The binder covers a largely basic face of the ribonuclease P protein component, where a helix bearing an exposed tryptophan lies beside the edge of a beta strand.

The target's sequence is: METDGLERFPKEERISKWKEIERVLREGESLRGSFFTLFIRRAERRRFGILTKKIKGGVKRNKLRRRLREIYRKEKKWMEDGIEIVVVVGKEALEKTYWELREEFLGLLKKGGYWKGPS

The starting design, a 72-residue minibinder, is: QEELTEEEVEAMFFIFIFANGFYFDGDEEEEEEAKKFEAMSPEEKEALKKRFEKSEGGLEKLEAFLERIFPQ

Folding the sequences together gives this model.
């Protein structure tokens, strides 16, 4: 059972300002996947943001955001420190399981060199 | 004349981002600003777009940004 703060998603780790989202999209490394693209920028602290692309309906967007936040919350301890991640995610992700989303997310991190966890 | 303030450039990015179907998880202040831009009439949005297109380098900056998230 998980109990430490490394599995939380505190407000300070959220990228919630448009300027900061835009900076990650502009300056970050683009790692394109099948269901989403990660944009990753080296920074002083760990932060995570989500940008949904052409997904109609706030309920669907919120559901997907909750699943991506859960992946981030549980896996961030295995990621490089000091990176900001913005996930640009489209409607194709709505049809995927949590495990499929997790595999793509971790796979992109590994491909980009941002993963410190188990192979 | 063709210069946009930093706030006006940011407003045009909000308009084009929402027009392309992007939504982000903003704080209360960002949500309120987004609602203001979403509430603009089609005429107001068009007027702002035309000012942006006339601005020095504004359209080029927007096109470069969109190309990163919408590659050809």
């Amino acid at each position: 059972m998980e109990t430490d703060g490394l599995e939380r998603f505190p407000k300070e780790e959220r990228i919630s300002k448009w300027k900061e989202i835009e900076r990650v999209l502009r300056e970050g490394e683009s790692l394109r996947g099948s269901f989403f693209t990660l944009f990753i920028r080296r920074a002083e602290r760990r932060r995570f943001g989500i940008l949904t692309k052409k997904i109609k309906g706030g309920v669907k967007r919120n559901k997907l955001r909750r699943r991506l936040r859960e992946i981030y919350r549980k896996e961030k301890k295995w990621m490089e420190d000091g990176i900001e991640i913005v996930v640009v995610v489209g409607k194709e992700a709505l049809e995927k399981t949590y495990w499929e989303l997790r595999e793509e997310f971790l796979g992109l991190l590994k491909k980009g060199g941002y993963w410190k966890g188990p192979s | 004349q063709e210069e946009l303030t930093e706030e006006e450039v940011e407003a045009m990015f909000f308009i084009f981002i929402f027009a392309n179907g992007f939504y982000f998880d903003g704080d209360e202040e960002e949500e309120e600003e987004a609602k203001k831009f979403e509430a603009m009439s089609p005429e107001e949005k068009e007027a702002l777009k035309k000012r942006f297109e006339k601005s020095e380098g504004g359209l080029e900056k927007l096109e470069a940004f969109l190309e990163r998230i919408f590659p050809q």

All structures and binding outcomes here are computed predictions, not laboratory measurements. Each step makes several swaps in the incumbent, the best binder so far.

Binder Phe13, in the first helix, rests on target Glu22, and binder Ile69, in the fourth, on target Leu25 and Phe39. Is Phe13Lys/Ile69Val predicted to bind worse?

No, better, and it becomes the incumbent. Lys13 lies against target Trp18, as binder Phe16 now does, while the shorter Val69 keeps only Leu25. Lysine may suit this partly charged surface better than phenylalanine, but neither swap can be credited alone.

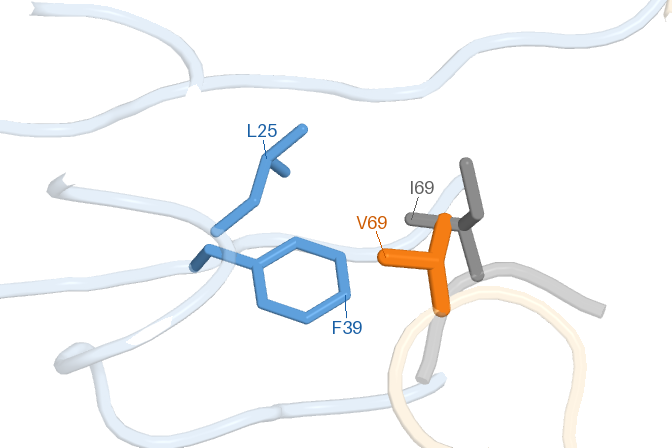
Ile69Val is shown by target Leu25 and Phe39, with the old side chain gray, the new one orange and target residues blue. Dashes in these pictures mark polar contacts in a single prediction; the description keeps to bonds found in a majority of the models.

Binder Phe16 touches target Trp18, Leu25 and Leu51. Tyr23, on the binder's strand, pairs with target Thr52 and leans on Arg61, and binder Arg68 hydrogen-bonds to the target backbone around Leu25. What's the likely effect of Phe16Arg/Tyr23Arg/Arg68His?

A loss in predicted binding. Arg16 and His68 find no lasting partner, and Arg23 keeps the pairing but brings a positive charge close to target Arg61. Lost contacts and repulsion could both contribute.

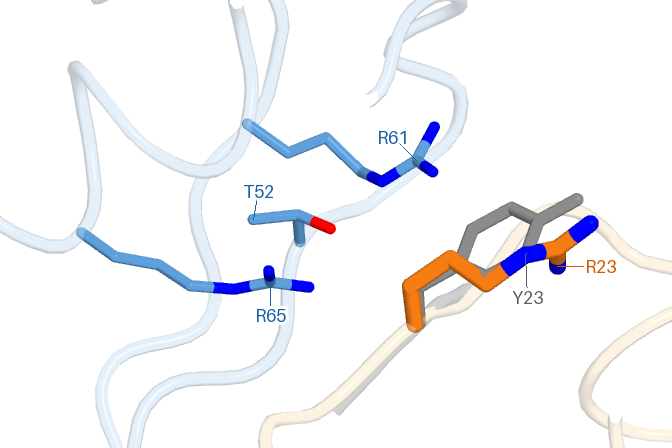
Tyr23Arg is shown by target Thr52, Arg61 and Arg65.

Binder Leu4 grazes target Glu22, binder Gly21 and Tyr23 pair with target Lys54 and Thr52, and binder Phe24 nestles among target Ser16, Lys17, Trp18 and Ile21. Does Leu4Phe/Gly21Ala/Tyr23Ile/Phe24Thr leave modelled binding increased, decreased or unchanged?

Greatly decreased, and the binder can no longer be placed reliably. Stripping two aromatic rings from the strand is a plausible cause.

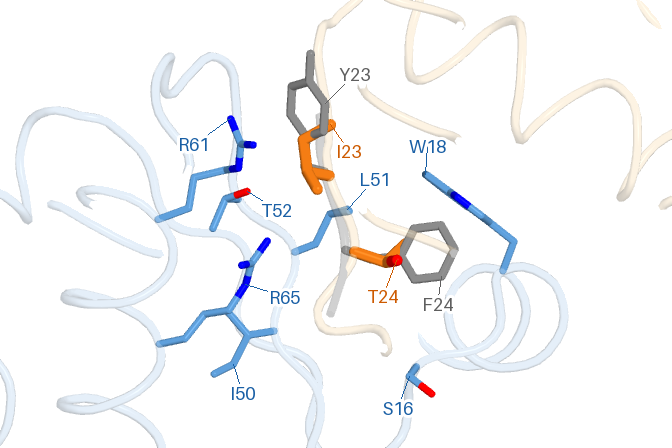
Phe24Thr/Tyr23Ile is shown by target Ser16, Trp18, Thr52 and Arg61.

Binder Lys13 and Phe16 share target Trp18, and binder Phe22 covers target Leu51, Lys53 and Val88. Just past the binder's strand, Asp25 pairs with target Ile50, touches Arg65 and forms a salt bridge with Arg69. Is Lys13Met/Phe16Ile/Phe22Trp/Asp25Tyr expected to bind worse?

Yes, far worse, with no dependable bound arrangement. Losing the acid beside two target arginines may be costly, and tryptophan may crowd the space Phe22 fills.

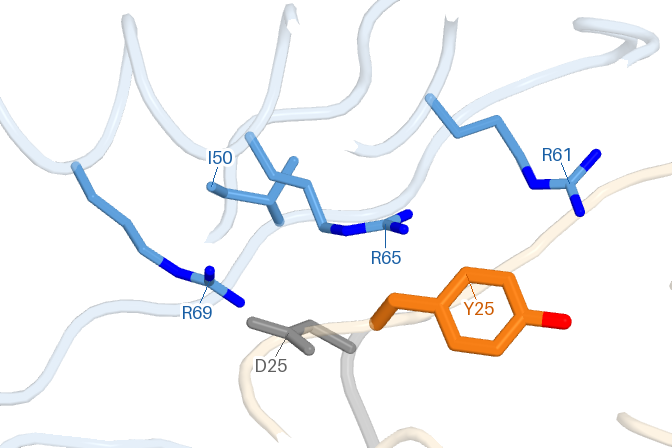
Asp25Tyr is shown by target Ile50, Arg61, Arg65 and Arg69.

In a binder loop, Asp27 bonds to target Ser16 and forms a salt bridge with Lys17. What's the likely effect of Phe16Leu/Tyr23Glu/Phe24Tyr/Asp27Gly, which also changes rings lying on target Trp18 and Arg61?

Likely no real change in computed binding, so the incumbent stays. Glu23 forms a salt bridge with target Arg61, Tyr24 keeps the old ring's neighbors, Leu16 holds only target Trp18, and Gly27 lets go. Gains and losses may cancel.

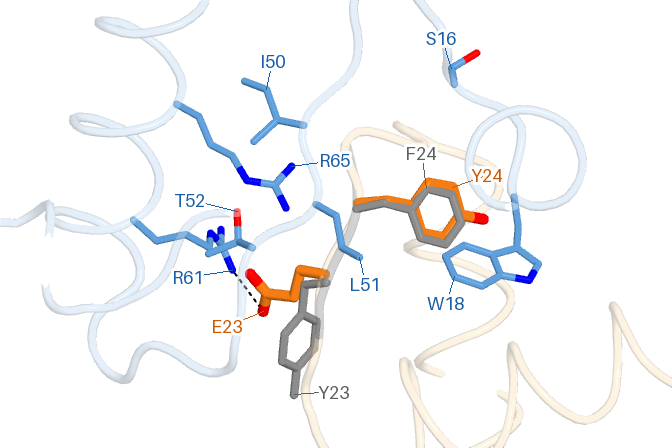
Phe24Tyr/Tyr23Glu is shown by target Ser16, Trp18, Thr52 and Arg61.

Binder Glu10, in the first helix, and Glu31, in a loop, have no stable partners, while binder Glu30 touches target Lys17. Does Glu10Arg/Glu30Asn/Glu31Asp increase predicted binding, decrease it or leave it unchanged?

It increases it greatly, and all three swaps are kept. Arg10 lies along target Lys19 and Glu22, its backbone bonding to Trp18. Asp31 takes over target Lys17 from position 30 and bonds to the backbone of Trp18, while binder Lys13 shifts into a salt bridge with target Glu22. Together these probably secure the start of the target's helix, despite the like charges of Arg10 and Lys19.

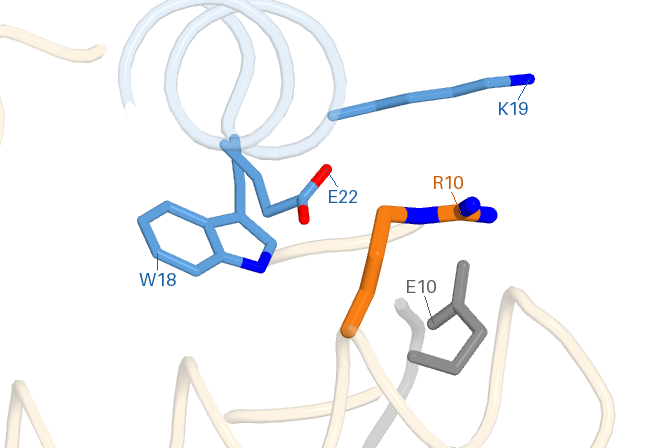
Glu10Arg is shown by target Trp18, Lys19 and Glu22, with the old binder laid onto the new pose.

Binder Arg10 now sits on the target's helix, Phe22 and Asp25 follow the target's strand, and binder Glu33 skims target Trp18 and Lys19. Is Arg10Tyr/Phe22Glu/Asp25Val/Glu33Lys predicted to bind worse?

Yes, much worse, and no trustworthy complex emerges. A charge facing the greasy target Leu51 and the removal of the acid facing Arg69 are both suspects.

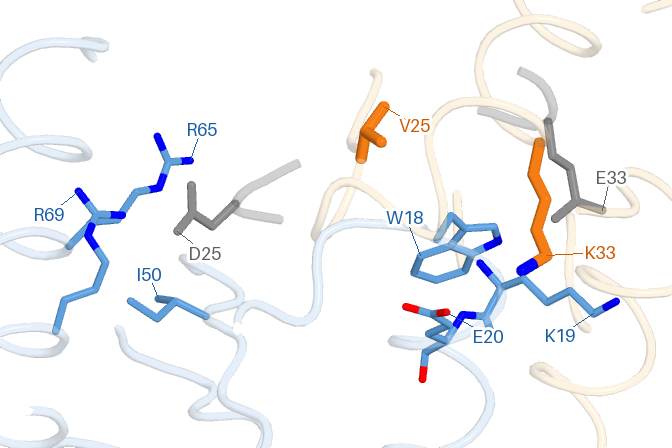
Asp25Val/Glu33Lys is shown by target Trp18, Lys19, Arg65 and Arg69, with the variant laid onto the earlier design's pose.

Binder Arg10, Phe14 and Phe24 all meet target Trp18, and binder Asp25 pairs its charge with target Arg69. What's the likely effect of Arg10His/Phe14Tyr/Phe24Asn/Asp25Lys?

A large loss in modelled binding, with the binder's placement left uncertain. Asparagine probably cannot replace the ring's packing, and lysine would face repulsion from the target's arginines.

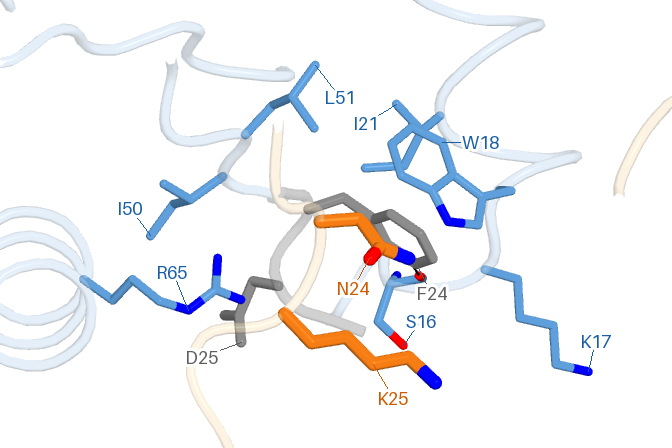
Phe24Asn/Asp25Lys is shown by target Trp18, Ile21, Ile50 and Arg65.

Phe37, in the binder's second helix, touches target Trp18. In its fourth helix, Glu67 has no regular partner and Pro71 meets target Arg32. With Phe37Tyr/Glu67Phe/Pro71Ala, is computed binding increased, decreased or unchanged?

Essentially unchanged, and the swaps are dropped. Tyr37 still reaches Trp18, Phe67 stays off the target, and Ala71 only brushes Arg32, suggesting that the proline's packing matters little.

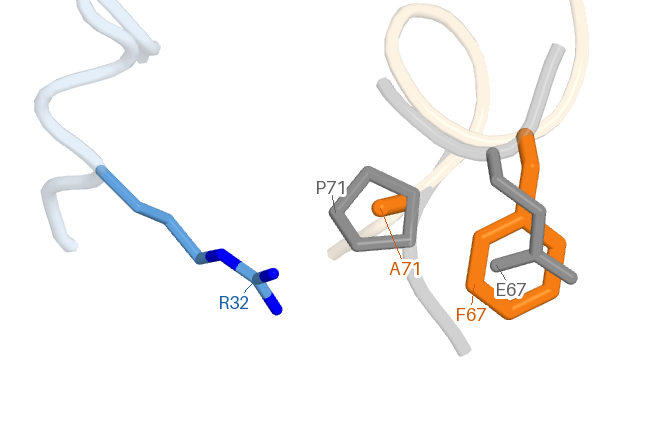
Pro71Ala/Glu67Phe is shown with target Arg32.

Binder Tyr23 lies by target Thr52 and Arg61, and binder Asp31 holds target Lys17 and Trp18. Is Tyr23Arg/Asp31Pro expected to bind worse?

Yes, worse. Pro31 cannot supply the aspartate's hydrogen bond, and binder Asp27 and Phe37 lose target Ser16 and Trp18. Arg23 keeps the strand pairing, although both variants carrying it fare worse, hinting that it suits these basic surroundings poorly.

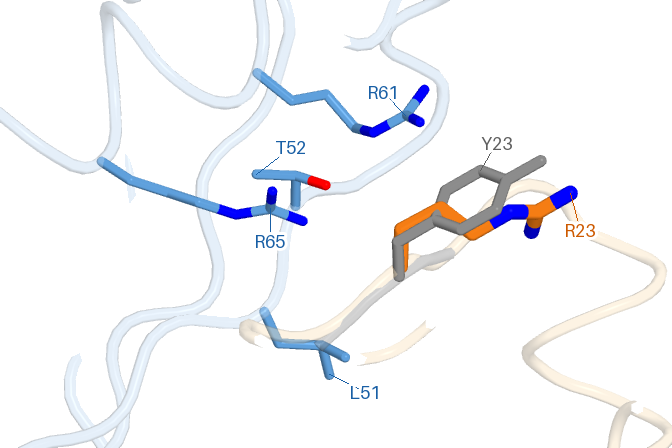
Tyr23Arg is shown by target Leu51, Thr52, Arg61 and Arg65.

Binder Tyr23 and Pro71 rest on target Arg61 and Arg32, while Glu32 and Lys35, in the binder's second helix, make no lasting contact. What's the likely effect of Tyr23Glu/Glu32Pro/Lys35Arg/Pro71Gly?

A gain in predicted binding, making this the incumbent. Glu23 keeps the backbone pairing with target Thr52, and Gly71 offers its backbone to target Arg32. Pro32 and Arg35 stay off the target. The acid may suit the basic surface, though no salt bridge appears this time, and proline may steady the start of its helix. The contacts do not settle which matters.

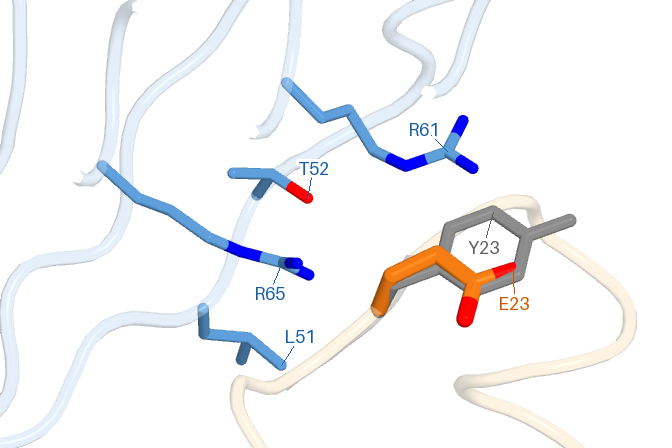
Tyr23Glu is shown by target Leu51, Thr52, Arg61 and Arg65.

In the binder's helices, Ile17 only grazes target Trp18, and binder Lys54 and Leu66 have no steady hold on the target. Does Ile17Thr/Lys54Gln/Leu66Gln leave modelled binding increased, decreased or unchanged?

Sharply decreased. None of the new residues engages the target, yet binder Val9 displaces Arg10 at target Trp18 and Lys19. The cause is probably indirect: making two hydrophobic residues polar may disturb the binder's own packing.

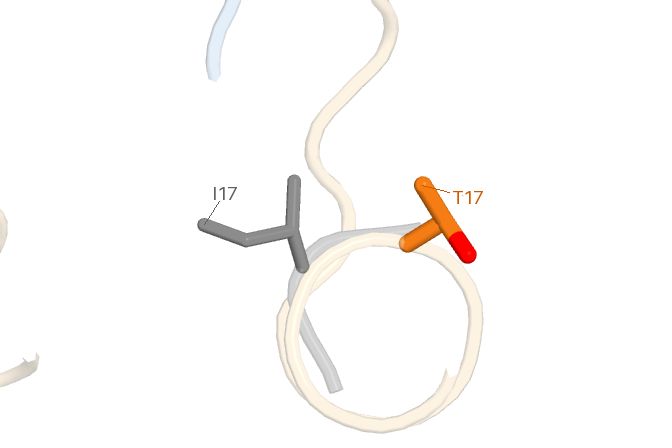
Ile17Thr is shown with the old binder laid onto the new pose and no target residue near enough to draw.

Binder Phe14 touches target Trp18, and binder Phe24 spans target Ser16, Lys17, Trp18, Ile21 and Leu51. Binder Asn20 and Glu33 make little or no contact. Is Phe14Val/Asn20Gln/Phe24Val/Glu33Arg predicted to bind worse?

Yes, far worse. Both valines reach Trp18 and Gln20 bonds to target Lys53, but Val24 misses Lys17 and Leu51, and binder Arg10 and Asp27 lose hydrogen bonds. Valine may be too small to fill in for the rings.

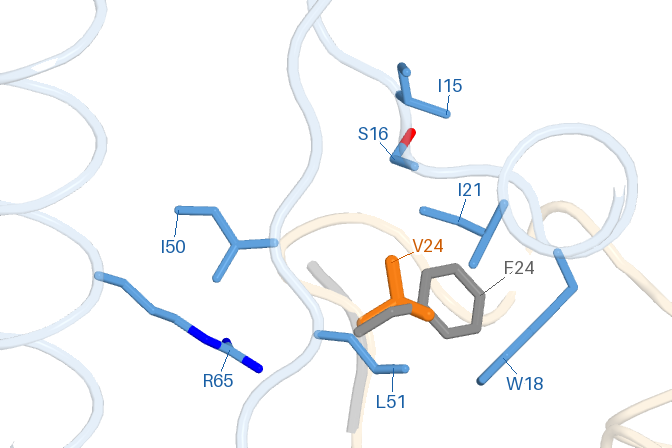
Phe24Val is shown by target Ser16, Trp18, Ile21, Leu51 and Arg65.

Binder Arg10 and Phe37 meet target Trp18, and binder Glu23 pairs with target Thr52. Binder Arg68 bonds to the backbone of target Leu25 and Gly28 and rests on Phe39. What's the likely effect of Arg10Ser/Glu23Asn/Phe37Val/Arg68Tyr?

A steep loss in computed binding. Ser10 bonds to Trp18 but no longer covers target Lys19 and Glu22, Val37 loses contact, and Tyr68 gives up the Leu25 bond. Asn23 stays paired, so reduced contact with the target's helix seems the likelier cause.

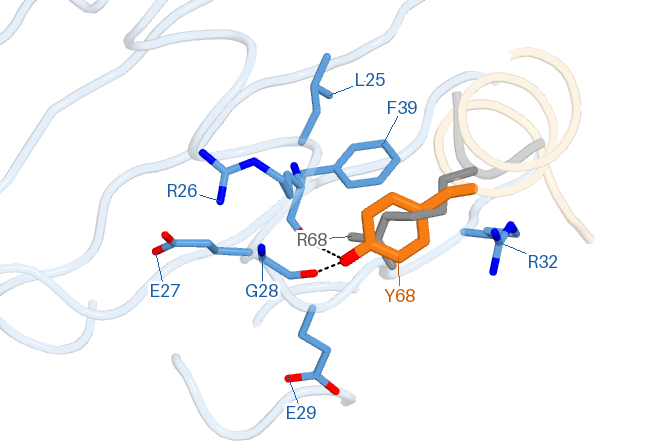
Arg68Tyr is shown by target Leu25, Gly28, Arg32 and Phe39.

Binder Arg10 covers target Lys19 and Glu22, binder Gly21 pairs with target Lys54, and binder Phe22 lies over target Leu51 to Lys53. With Arg10Pro/Gly21Arg/Phe22Met, does predicted binding rise, fall or hold?

It falls a long way. Pro10 keeps only the backbone bond to target Trp18, Arg21 approaches the like-charged target Lys56, and Met22 retains Leu51 and Lys53. Binder Phe24 also slips off target Ser16 and Lys17. Thinner packing and repulsion may combine.

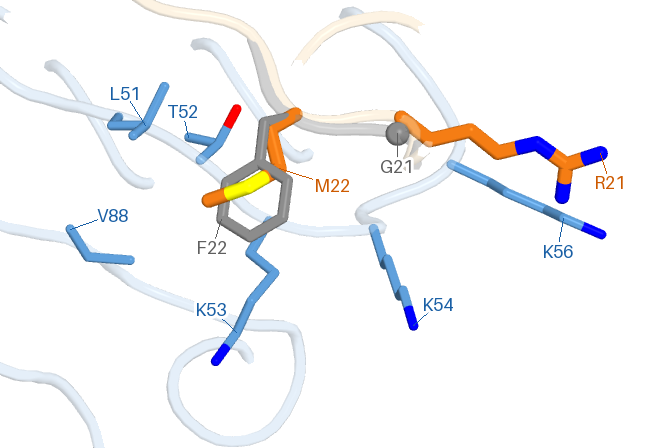
Phe22Met/Gly21Arg is shown by target Leu51, Lys53, Lys54 and Lys56.

Binder Arg10 and Phe24 both engage target Trp18, and binder Gly21 meets target Lys54 on the way into the strand. Is Arg10Lys/Gly21Gln/Phe24Leu expected to bind worse?

Yes, much worse, with no reliable structure to explain it. Two of the swaps preserve charge or hydrophobicity, so exact shape may matter, or the turn may need glycine's flexibility.

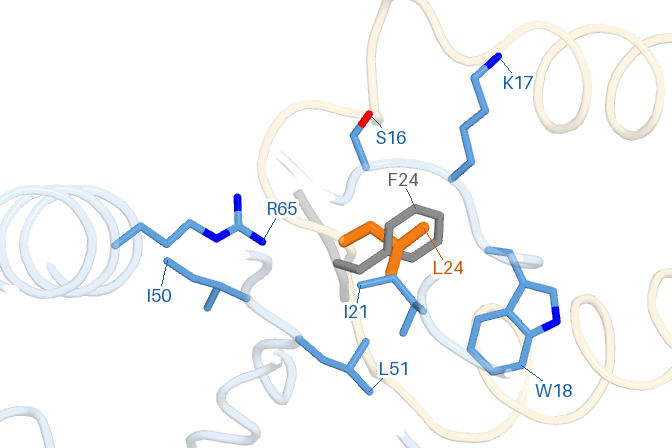
Phe24Leu is shown by target Ser16, Lys17, Trp18, Ile21 and Leu51.

Binder Phe14 touches target Trp18, which binder Glu33 skims. Binder Asp25 holds target Ile50, Arg65 and Arg69, and binder Phe65 covers target Glu22 and Leu25. What's the likely effect of Phe14Tyr/Asp25Gly/Glu33Gln/Phe65Tyr?

A loss in modelled binding. Tyr14 keeps Trp18, Gln33 stays peripheral, and Tyr65 trades Glu22 for target Arg26. Gly25 forfeits both the backbone pairing and the salt bridge, which is the most plausible cost.

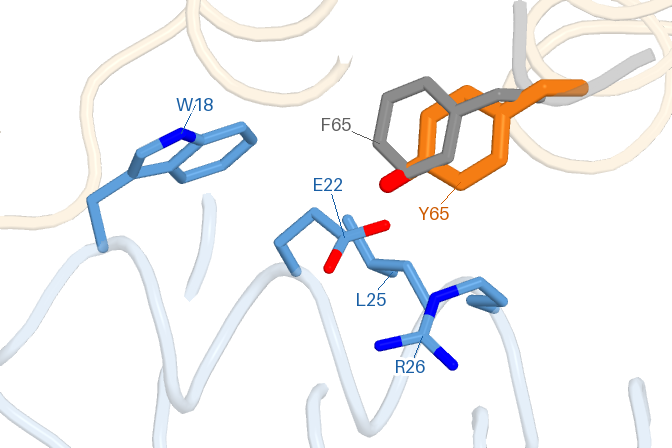
Phe65Tyr is shown by target Trp18, Glu22, Leu25 and Arg26.

Binder Arg10 sits at one end of the target's helix by Lys19 and Glu22, and binder Arg68 and Val69 at the other by target Leu25. Does Arg10Thr/Arg68Met/Val69Leu leave predicted binding increased, decreased or unchanged?

Greatly decreased. Thr10 retains just the backbone bond to target Trp18. Met68 and Leu69 both touch Leu25, but methionine cannot make arginine's side-chain hydrogen bonds. The hold probably loosens at both ends of the helix.

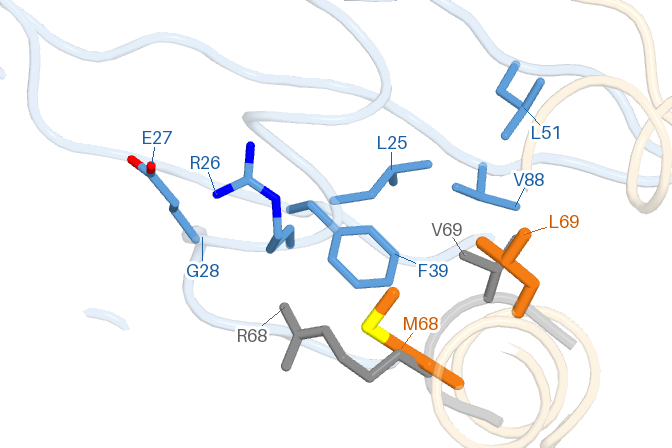
Arg68Met/Val69Leu is shown by target Leu25, Gly28, Phe39 and Leu51.

The best design overall carries Phe13Lys/Ile69Val, Glu10Arg/Glu30Asn/Glu31Asp and Tyr23Glu/Glu32Pro/Lys35Arg/Pro71Gly. It is predicted to bind far better than the starting design, through a confidently modelled interface.

Its sequence is: QEELTEEEVRAMKFIFIFANGFEFDGDEENDPEARKFEAMSPEEKEALKKRFEKSEGGLEKLEAFLERVFGQ

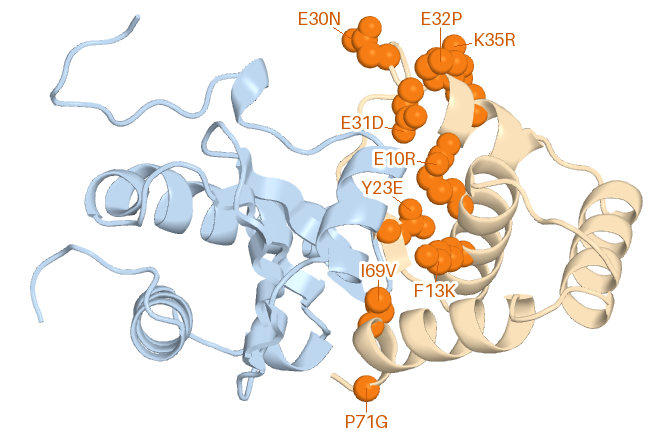
The whole final complex shows the target in pale blue and the binder in pale orange, with side chains that differ from the start as orange spheres.

What, then, does this target want from a binder?

The predictions favor a strand that pairs with the target's edge from Ile50 to Lys54. On the binder, that means glycine at 21, phenylalanine at 22, an aromatic ring at 24 and aspartate at 25, facing target Arg65 and Arg69. Binder position 23 accommodates glutamate or tyrosine.

Along the target's helix, they favor binder Arg10 and Asp31 at the Trp18 end, aromatic rings at binder 14 and 37, and binder Lys13 beside target Glu22. Binder Phe65 and Val69 cover target Leu25, while binder Arg68 bonds to the backbone there.

They disfavor added positive charge at binder 21, 23 or 25, smaller side chains at 24, replacement of Arg10, Asp25 or Arg68, and polar residues at 17 and 66, which may support the fold. Because every swap comes with others, these preferences are inferences from combinations.